Tuning an antibody against a Pseudomonas lipoprotein

The target is a J517_1871 family lipoprotein from Pseudomonas, or possibly one domain of it: MRAIALFIAAATLAGCTMPFDDLRNNDFVSVQPQPAPSDIAGVWTGSAGPYLMTLIINSDGTGSHCYTWGESNVLERLKFDGNQVRIQDGSRLKVYRSGYQLIGQAPYTGSQPINFVQDSNLANASVYCAKNL

The starting antibody Fv: VH: DVQLQESGPSLVKPSQTLSLTCSVTGDFHFFSLWSWIRKFPGNRLEYMGYVDHKGDIKYNPSLKSRISITRDTSKNQYYLDLNSVTTEDTATYYCANGGSPYWGQGTLVTVSA VL: DIVLTQSPATLSVTPGNSVSLSCRASQSIDKFLHWYQQKSHESPRLLIKAASMRESGIPSRFSGSGSGTDFTLSINSVETEDFGMYFCQQMYKGVSTFGGGTKLEIK

Folding the sequences together gives this model.
């Protein structure tokens, strides 16, 4: 009963390709939340391609990131680090105000900004996010 | 900024394969659904399918036996192959980034003998 | 498969008047309904995303509302450049689908 030994050897070989190095380098736990300016703090909803997402950014820099895509629903923690929203999965959005909107910019060349609007009553949020935030 | 441009033949004979290329400028990996959409005579739009940033594919069930969508990330291009075309496949074909404002200009493909 | 039914098929309106266009889904699609305008020989132009969120650069006379199965695009004080086709699109689940369109034309 040692098919497990063969499985362990295969898992060791898979580790050499390191397809999840970004996840291993996720530093979210060590990120220290920084106070969010009053024009950044709040509840923000934006549509991003097939996703409808809501950010809650508390004044102490803690918060929540929620999105829905079809039947897929994700609720994660976020931390504001002074200019970026750091998401529990390791992703990041640089955030700034432009008029009534909060703009989120991924750190990749050619990425398009995500336009968020204030949504303190969650009226624009997905059903899942409105229920679970 | 993202720009999309369709290229390929404007005339295809029945029973042949329609092959189109979408060339993309800009690289919007986050939330990218690299889509093909067609507009028939009479102003009906049909979403044909997509390939996403992870390489996952979804096809319109009405086309799934005839359609293939593939990508080449090194060229920043993705492709449509539609097999066994008939005159009913005559349409303007668009590439688009699904759920966003980015559409190509469209290319008219006529299927006739 | 999610069917979107747009009504009316054609709206004739005098510029300056307001109109509402309807899109009904065969099942709930949450807020995952987008509105497009398409003029002759042009690509579709995104107006409203996620039922009510106006796309950047779209005039404020365009607004969207609804959730679940019933959705409305409103155009206050129609201008001459607003004539053309209007489509709704769902991106809730499965492969996206479009409505059959509403033609907005001068009365």
């Amino acid at each position: 009963m040692r098919a497990i030994a063969l499985f362990i050897a295969a898992a060791t070989l898979a580790g050499c390709t390191m397809p999840f190095d970004d996840l291993r380098n996720n530093d979210f736990v060590s990120v220290q939340p920084q106070p969010a300016p009053s024009d950044i703090a709040g509840v923000w909803t934006g549509s991003a391609g097939p996703y409808l997402m809501t950010l809650i950014i508390n004044s102490d820099g803690t918060g929540s990131h929620c999105y829905t895509w079809g039947e897929s629903n994700v609720l994660e923690r976020l931390k504001f680090d002074g200019n970026q929203v750091r998401i529990q999965d390791g992703s990041r959005l640089k955030v700034y105000r432009s008029g009534y909107q909060l703009i989120g910019q991924a750190p990749y060349t050619g990425s398009q900004p995500i336009n968020f609007v204030q949504d303190s009553n969650l009226a624009n949020a997905s059903v899942y996010c409105a229920k679970n935030l | 900024d993202v720009q999309l441009q369709e290229s390929g033949p404007s005339l295809v004979k029945p029973s042949q394969t329609l092959s189109l290329t979408c060339s993309v400028t800009g690289d919007f990996h986050f939330f990218s659904l690299w889509s093909w959409i067609r507009k028939f005579p009479g102003n009906r739009l049909e979403y044909m399918g997509y390939v996403d940033h992870k390489g996952d594919i979804k096809y319109n069930p009405s086309l799934k036996s005839r359609i293939s969508i593939t990508r080449d990330t090194s060229k920043n291009q993705y492709y449509l192959d539609l097999n066994s075309v008939t005159t009913e496949d005559t349409a303007t074909y668009y590439c688009a980034n699904g759920g966003s404002p980015y559409w190509g200009q469209g290319t008219l493909v006529t299927v006739s003998a | 498969d999610i069917v979107l039914t747009q009504s009316p098929a054609t709206l004739s309106v005098t510029p300056g008047n307001s109109v509402s266009l309807s899109c009904r889904a065969s099942q709930s699609i949450d807020k995952f309904l987008h509105w497009y305008q398409q003029k002759s020989h042009e690509s579709p132009r995104l107006l409203i995303k996620a039922a009510s969120m106006r796309e950047s650069g779209i005039p404020s006379r365009f607004s969207g509302s609804g959730s679940g199965t019933d959705f409305t695009l409103s155009i206050n004080s129609v201008e001459t450049e607003d004539f053309g086709m209007y489509f709704c699109q769902q991106m809730y689940k499965g492969v996206s689908t479009f409505g059959g369109g509403t033609k907005l034309e001068i009365k």

At the starting site, the light chain covers target strand residues Thr45 to Ser47, Leu52 and Thr68, and hydrogen-bonds along Ala123 to Val127. The heavy chain meets target Pro50, Tyr51 and Gln112, among others. Numbering is sequential along each chain, without an antibody scheme.

All structures and binding effects here are computed, with no experimental measurement behind them. Each round mutates the template, the best design so far, and only improvements carry forward.

1. What happens on changing light-chain Phe32 to Val? Predicted binding is far weaker. The phenyl ring rests against target Leu52 and Thr68, and the mutant cannot be placed reliably on the target. Short, branched valine probably lacks the reach to cover that surface.

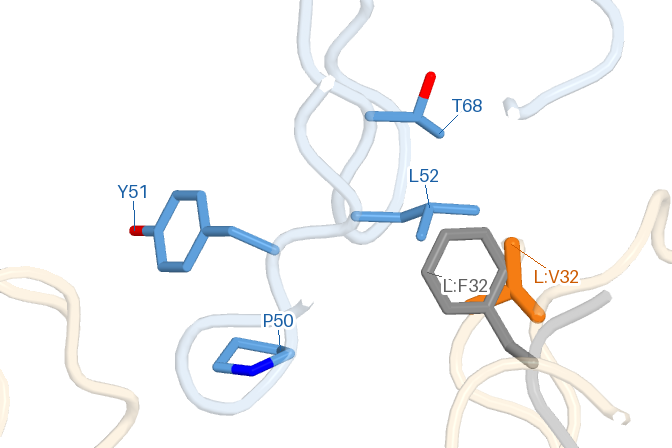
Light-chain Phe32 to Val near target Leu52 and Thr68, with the old side chain gray, the new orange and target residues blue. Throughout, dashed lines are the polar contacts of just the one model drawn; the description keeps to bonds found in a majority of the models.

2. How about heavy-chain Phe28 to His, Gly99 to Lys and Tyr102 to Phe? The set is predicted to be very damaging. In the template, Phe28 packs against target Gln112, Tyr102 hydrogen-bonds to it, and Gly99 grazes target Gly49. Losing the hydroxyl or crowding in a lysine could hurt, but no dependable complex emerges to distinguish these causes.

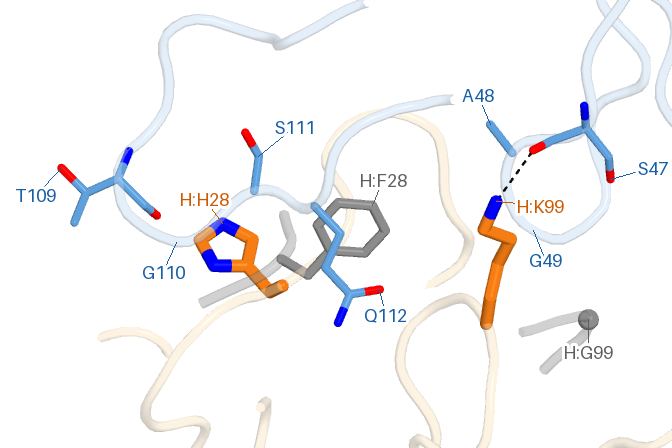
Heavy-chain Phe28 to His and Gly99 to Lys, with target Gly49 and Gln112.

3. What follows from heavy-chain Phe31 to Leu with light-chain Phe32 to Tyr and Ser56 to Ala? They are predicted to weaken binding sharply, leaving no trustworthy arrangement. Ser56 has no lasting contact, but Phe31 covers target Ala48, Tyr51, Met53 and Ile114, and Phe32 covers Leu52 and Thr68, making the ring mutations likelier suspects.

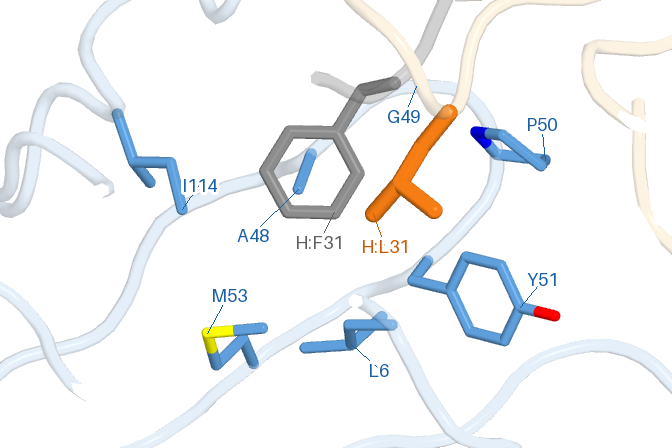
Heavy-chain Phe31 to Leu among target Ala48, Tyr51, Met53 and Ile114.

4. What if heavy-chain Phe31 to Leu comes with light-chain Met53 to Phe and Gly94 to Lys? Predicted binding is far stronger, and all three enter the template. Phe53 keeps methionine's contacts with target Thr45 and Gly46 and adds Leu52, Val117 and Asn124, suggesting that a broad ring suits this strand surface. Lys94 reaches target Trp69, where glycine had no partner, while Leu31 retains only Ala48 and Tyr51. The antibody shifts, bringing heavy-chain Tyr50 and light-chain Phe32 onto Trp69 too, and light-chain Lys93 stops packing against target Glu71. No mutation can be credited alone.

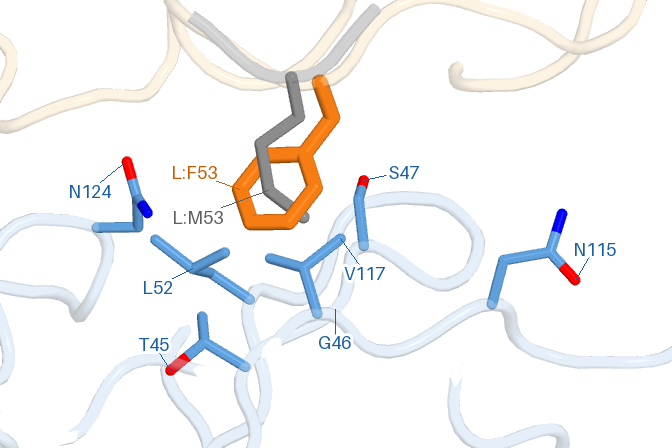
Light-chain Met53 to Phe beside target Thr45, Gly46, Leu52, Val117 and Asn124.

5. How do heavy-chain Leu33 to Val and light-chain Lys49 to Asn and Phe53 to Ser fare? They are predicted to be very harmful. Val33 still meets target Pro50 and Trp69, and Asn49 trades packing for a hydrogen bond at target Ser47. Ser53, however, gives up the ring's whole patch, and nearby hydrogen bonds to target Ala123 and Asn124 disappear. New polar contacts apparently cannot replace that coverage.

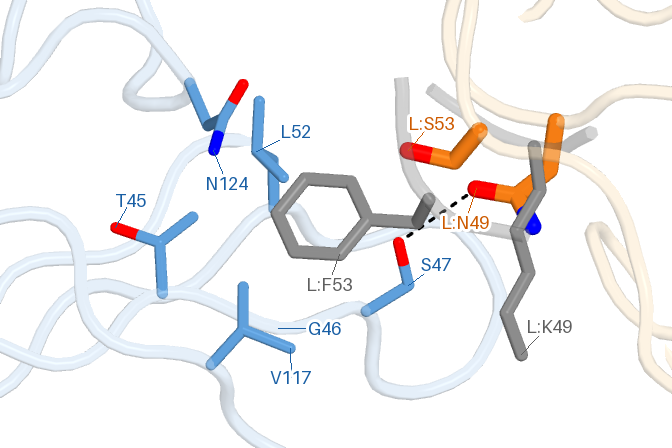
Light-chain Phe53 to Ser and Lys49 to Asn, with target Thr45, Ser47 and Leu52.

6. What comes of heavy-chain Leu31 to Phe and Tyr50 to Pro, plus light-chain Phe32 to Tyr? Predicted binding is much weaker. Tyr32 keeps the ring's contacts and adds hydrogen bonds to target Thr68, while Phe31 exchanges target Tyr51 for Met53. Pro50 loses target Trp69 and may strain its own backbone, possibly outweighing the added bonds.

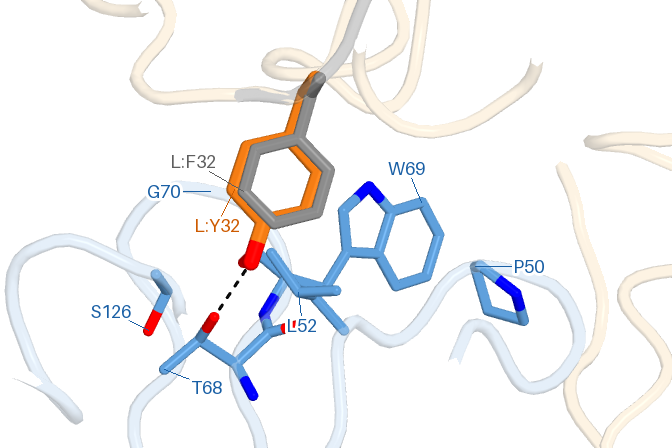
Light-chain Phe32 to Tyr beside target Leu52, Thr68 and Trp69.

7. What does light-chain Tyr92 to Pro do alone? It is predicted to weaken binding greatly. Tyrosine lies against target Gly70 and Glu71, whereas proline meets Pro50 and Trp69. As the antibody moves, light-chain Phe32 loses target Trp69 and Gly70, and heavy-chain Leu31 loses Ala48. Proline's rigid backbone may reshape CDR-L3 at its neighbors' expense.

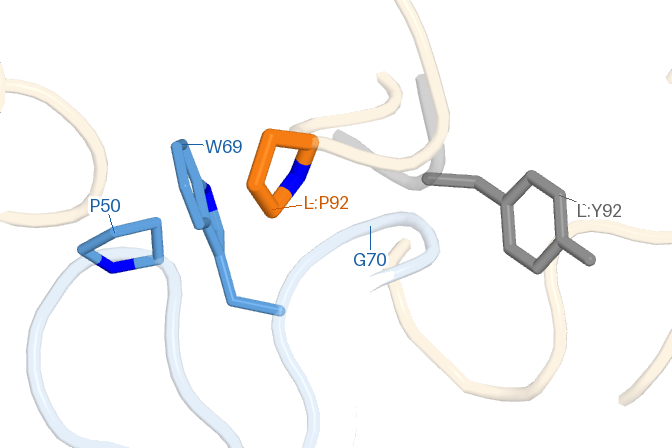
Light-chain Tyr92 to Pro near target Pro50, Trp69 and Gly70, with the old binder overlaid on the new pose.

8. And heavy-chain Leu31 to Trp and Gly98 to Ser, with light-chain Tyr92 to Asp? This round is predicted to be highly damaging. Trp31 reaches a largely hydrophobic target patch including Met53, Ile87, Leu93 and Ile114, and Ser98 settles against Gly49 and Pro50. Yet Asp92 loses target Glu71, perhaps through charge repulsion, and light-chain Ser52 and Lys94 release target Asn124 and Trp69. Extra heavy-chain bulk may pull the light chain out of place.

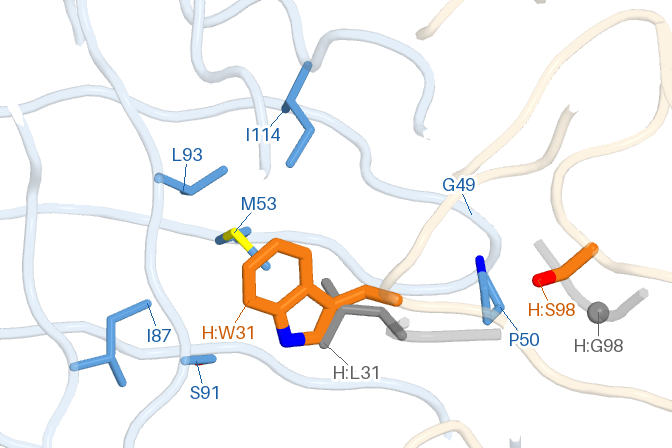
Heavy-chain Leu31 to Trp and Gly98 to Ser near target Pro50, Met53 and Ile87, with the old binder overlaid on the new pose.

9. Where do heavy-chain Phe30 to Val and Gly98 to Ser, with light-chain Phe32 to Ile, lead? To far weaker predicted binding. Val30 loses target Tyr108, and Ser98 finds no steady partner. Ile32 keeps target Leu52 but abandons Thr68, Trp69 and Gly70. As with valine at this position, hydrophobicity without a ring seems insufficient.

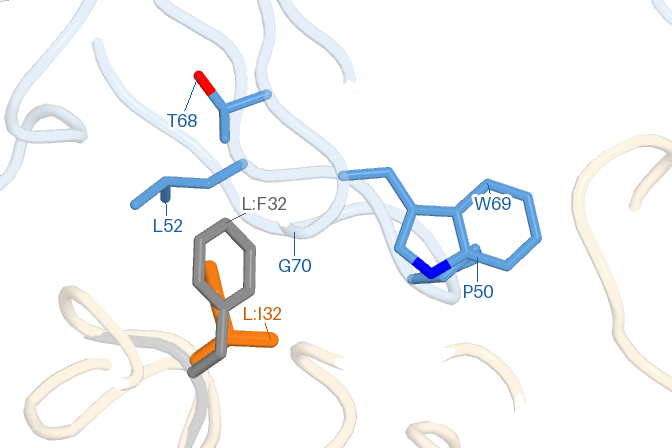
Light-chain Phe32 to Ile, with target Leu52, Thr68, Trp69 and Gly70.

10. What about heavy-chain Asp27 to Thr, Phe28 to Ser and Phe30 to Ile? They are predicted to be harmless but offer no gain, so the template stays. This stretch of CDR-H1, previously resting on target Tyr108 and Gly110, adds hydrogen bonds to Tyr108 and Thr109 and packing against Phe20. Those bonds may merely replace bonds to water.

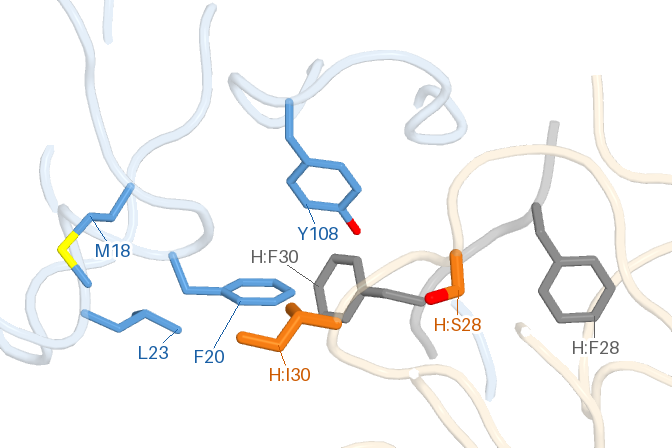
Heavy-chain Phe30 to Ile and Phe28 to Ser, with target Phe20 and Tyr108.

11. How does the design respond to heavy-chain Leu33 to Phe and Gly99 to Asn, with light-chain Arg54 to Tyr? The combination is predicted to be very harmful. Phe33 retains target Pro50 and Trp69, Asn99 only skims Gly49 and Pro50, and Tyr54 loses a faint touch on Tyr100. A shift separates heavy-chain Leu31 from target Ala48, but these modest differences hardly explain so large a drop.

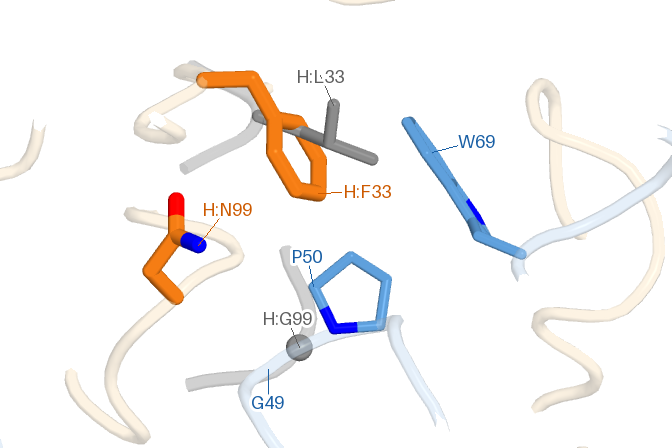
Heavy-chain Leu33 to Phe and Gly99 to Asn near target Gly49, Pro50 and Trp69, with the old binder overlaid on the new pose.

12. What is the effect of heavy-chain Gly98 to Met? It is predicted to be helpful and joins the template. Both residues merely brush target Gly49, and the antibody shifts so that heavy-chain Phe30 leaves target Tyr108. The contacts do not explain the gain, though methionine might steady CDR-H3.

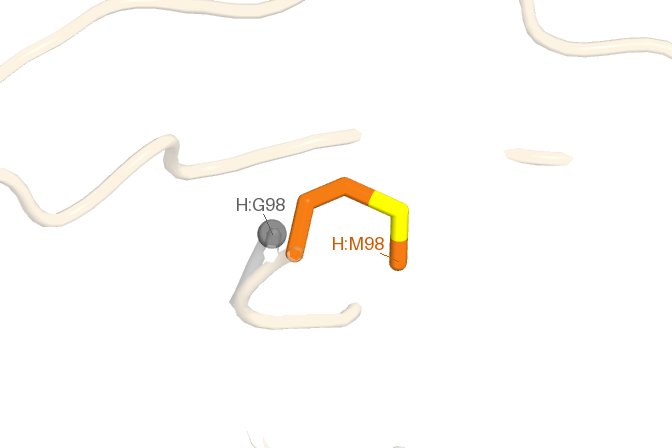
Heavy-chain Gly98 to Met, with no target residue close enough to draw.

13. What happens with heavy-chain Phe28 to His and light-chain Ser52 to Val and Ser56 to Tyr? Predicted binding is about unchanged, and the template stands. Position 28 still grazes target Gly110, and position 56 loses only a marginal contact with Asn115. Val52 packs against target Asn124 where serine hydrogen-bonded, suggesting that this bond is replaceable.

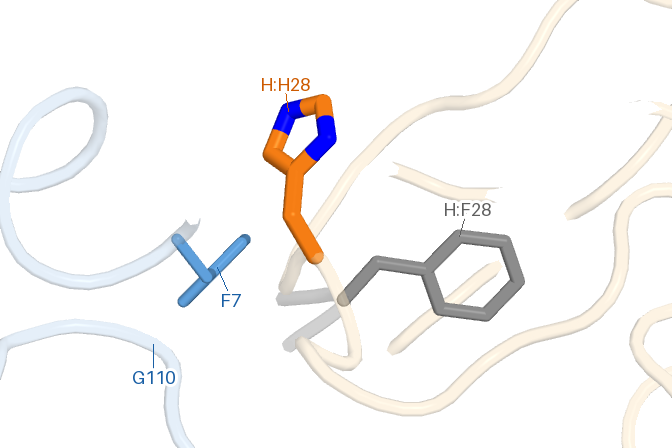
Heavy-chain Phe28 to His, with target Phe7 and Gly110.

14. How about heavy-chain Tyr102 to Phe with light-chain Met91 to Tyr and Tyr92 to Phe? Together they are predicted to strengthen binding, and all are kept. Phe102 drops a faint contact with target Gln112. Tyr91 preserves packing against target Pro50 and a backbone hydrogen bond to Trp69, while Phe92 still covers Gly70 and Glu71. The antibody shifts and may fit more snugly, but such similar contacts leave the cause unclear.

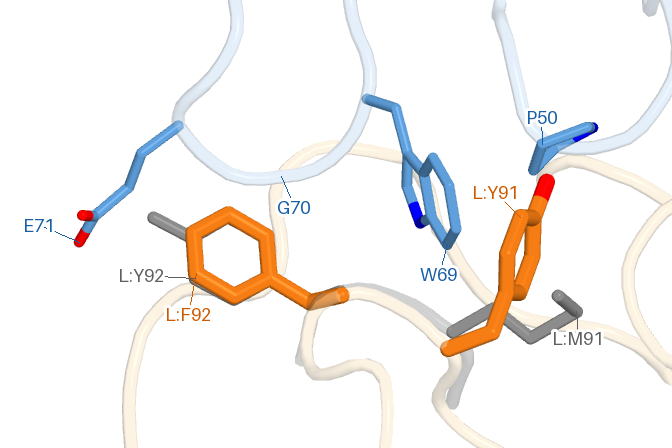
Light-chain Tyr92 to Phe and Met91 to Tyr, with target Pro50, Trp69, Gly70 and Glu71.

The best design combines the mutations of rounds 4, 12 and 14, and its predicted binding is far stronger than at the start, with a confidently modelled interface: VH: DVQLQESGPSLVKPSQTLSLTCSVTGDFHFLSLWSWIRKFPGNRLEYMGYVDHKGDIKYNPSLKSRISITRDTSKNQYYLDLNSVTTEDTATYYCANMGSPFWGQGTLVTVSA VL: DIVLTQSPATLSVTPGNSVSLSCRASQSIDKFLHWYQQKSHESPRLLIKAASFRESGIPSRFSGSGSGTDFTLSINSVETEDFGMYFCQQYFKKVSTFGGGTKLEIK

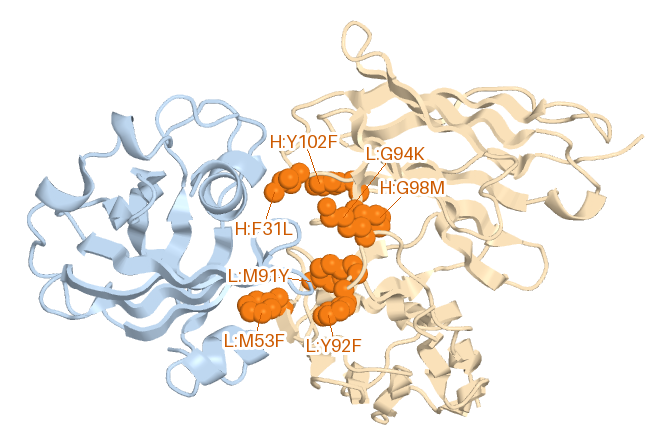
The final complex, with the target pale blue, the binder pale orange and side chains that differ from the start as orange spheres.

For this target, the predictions favor an interface carried by light-chain rings: Phe32 over target Leu52 and Thr68 to Gly70, Phe53 over Thr45, Gly46, Leu52 and Val117, and aromatics at 91 and 92 against Pro50, Gly70 and Glu71. Light-chain Asp30 and Lys31, never varied, hydrogen-bond to the target backbone between Ala123 and Val127, while light-chain Lys94 and heavy-chain Leu33 lie against target Trp69. The favored heavy chain also has leucine at 31 and methionine at 98.

The predictions argue against valine at light-chain 32 and proline at light-chain 92. Less certainly, since the mutations came in groups, they disfavor other replacements at light-chain 32, a small polar residue at light-chain 53, an acid facing target Glu71, and anything larger than glycine at heavy-chain 99. Added contacts seem to count for little when they cost the light chain its fit.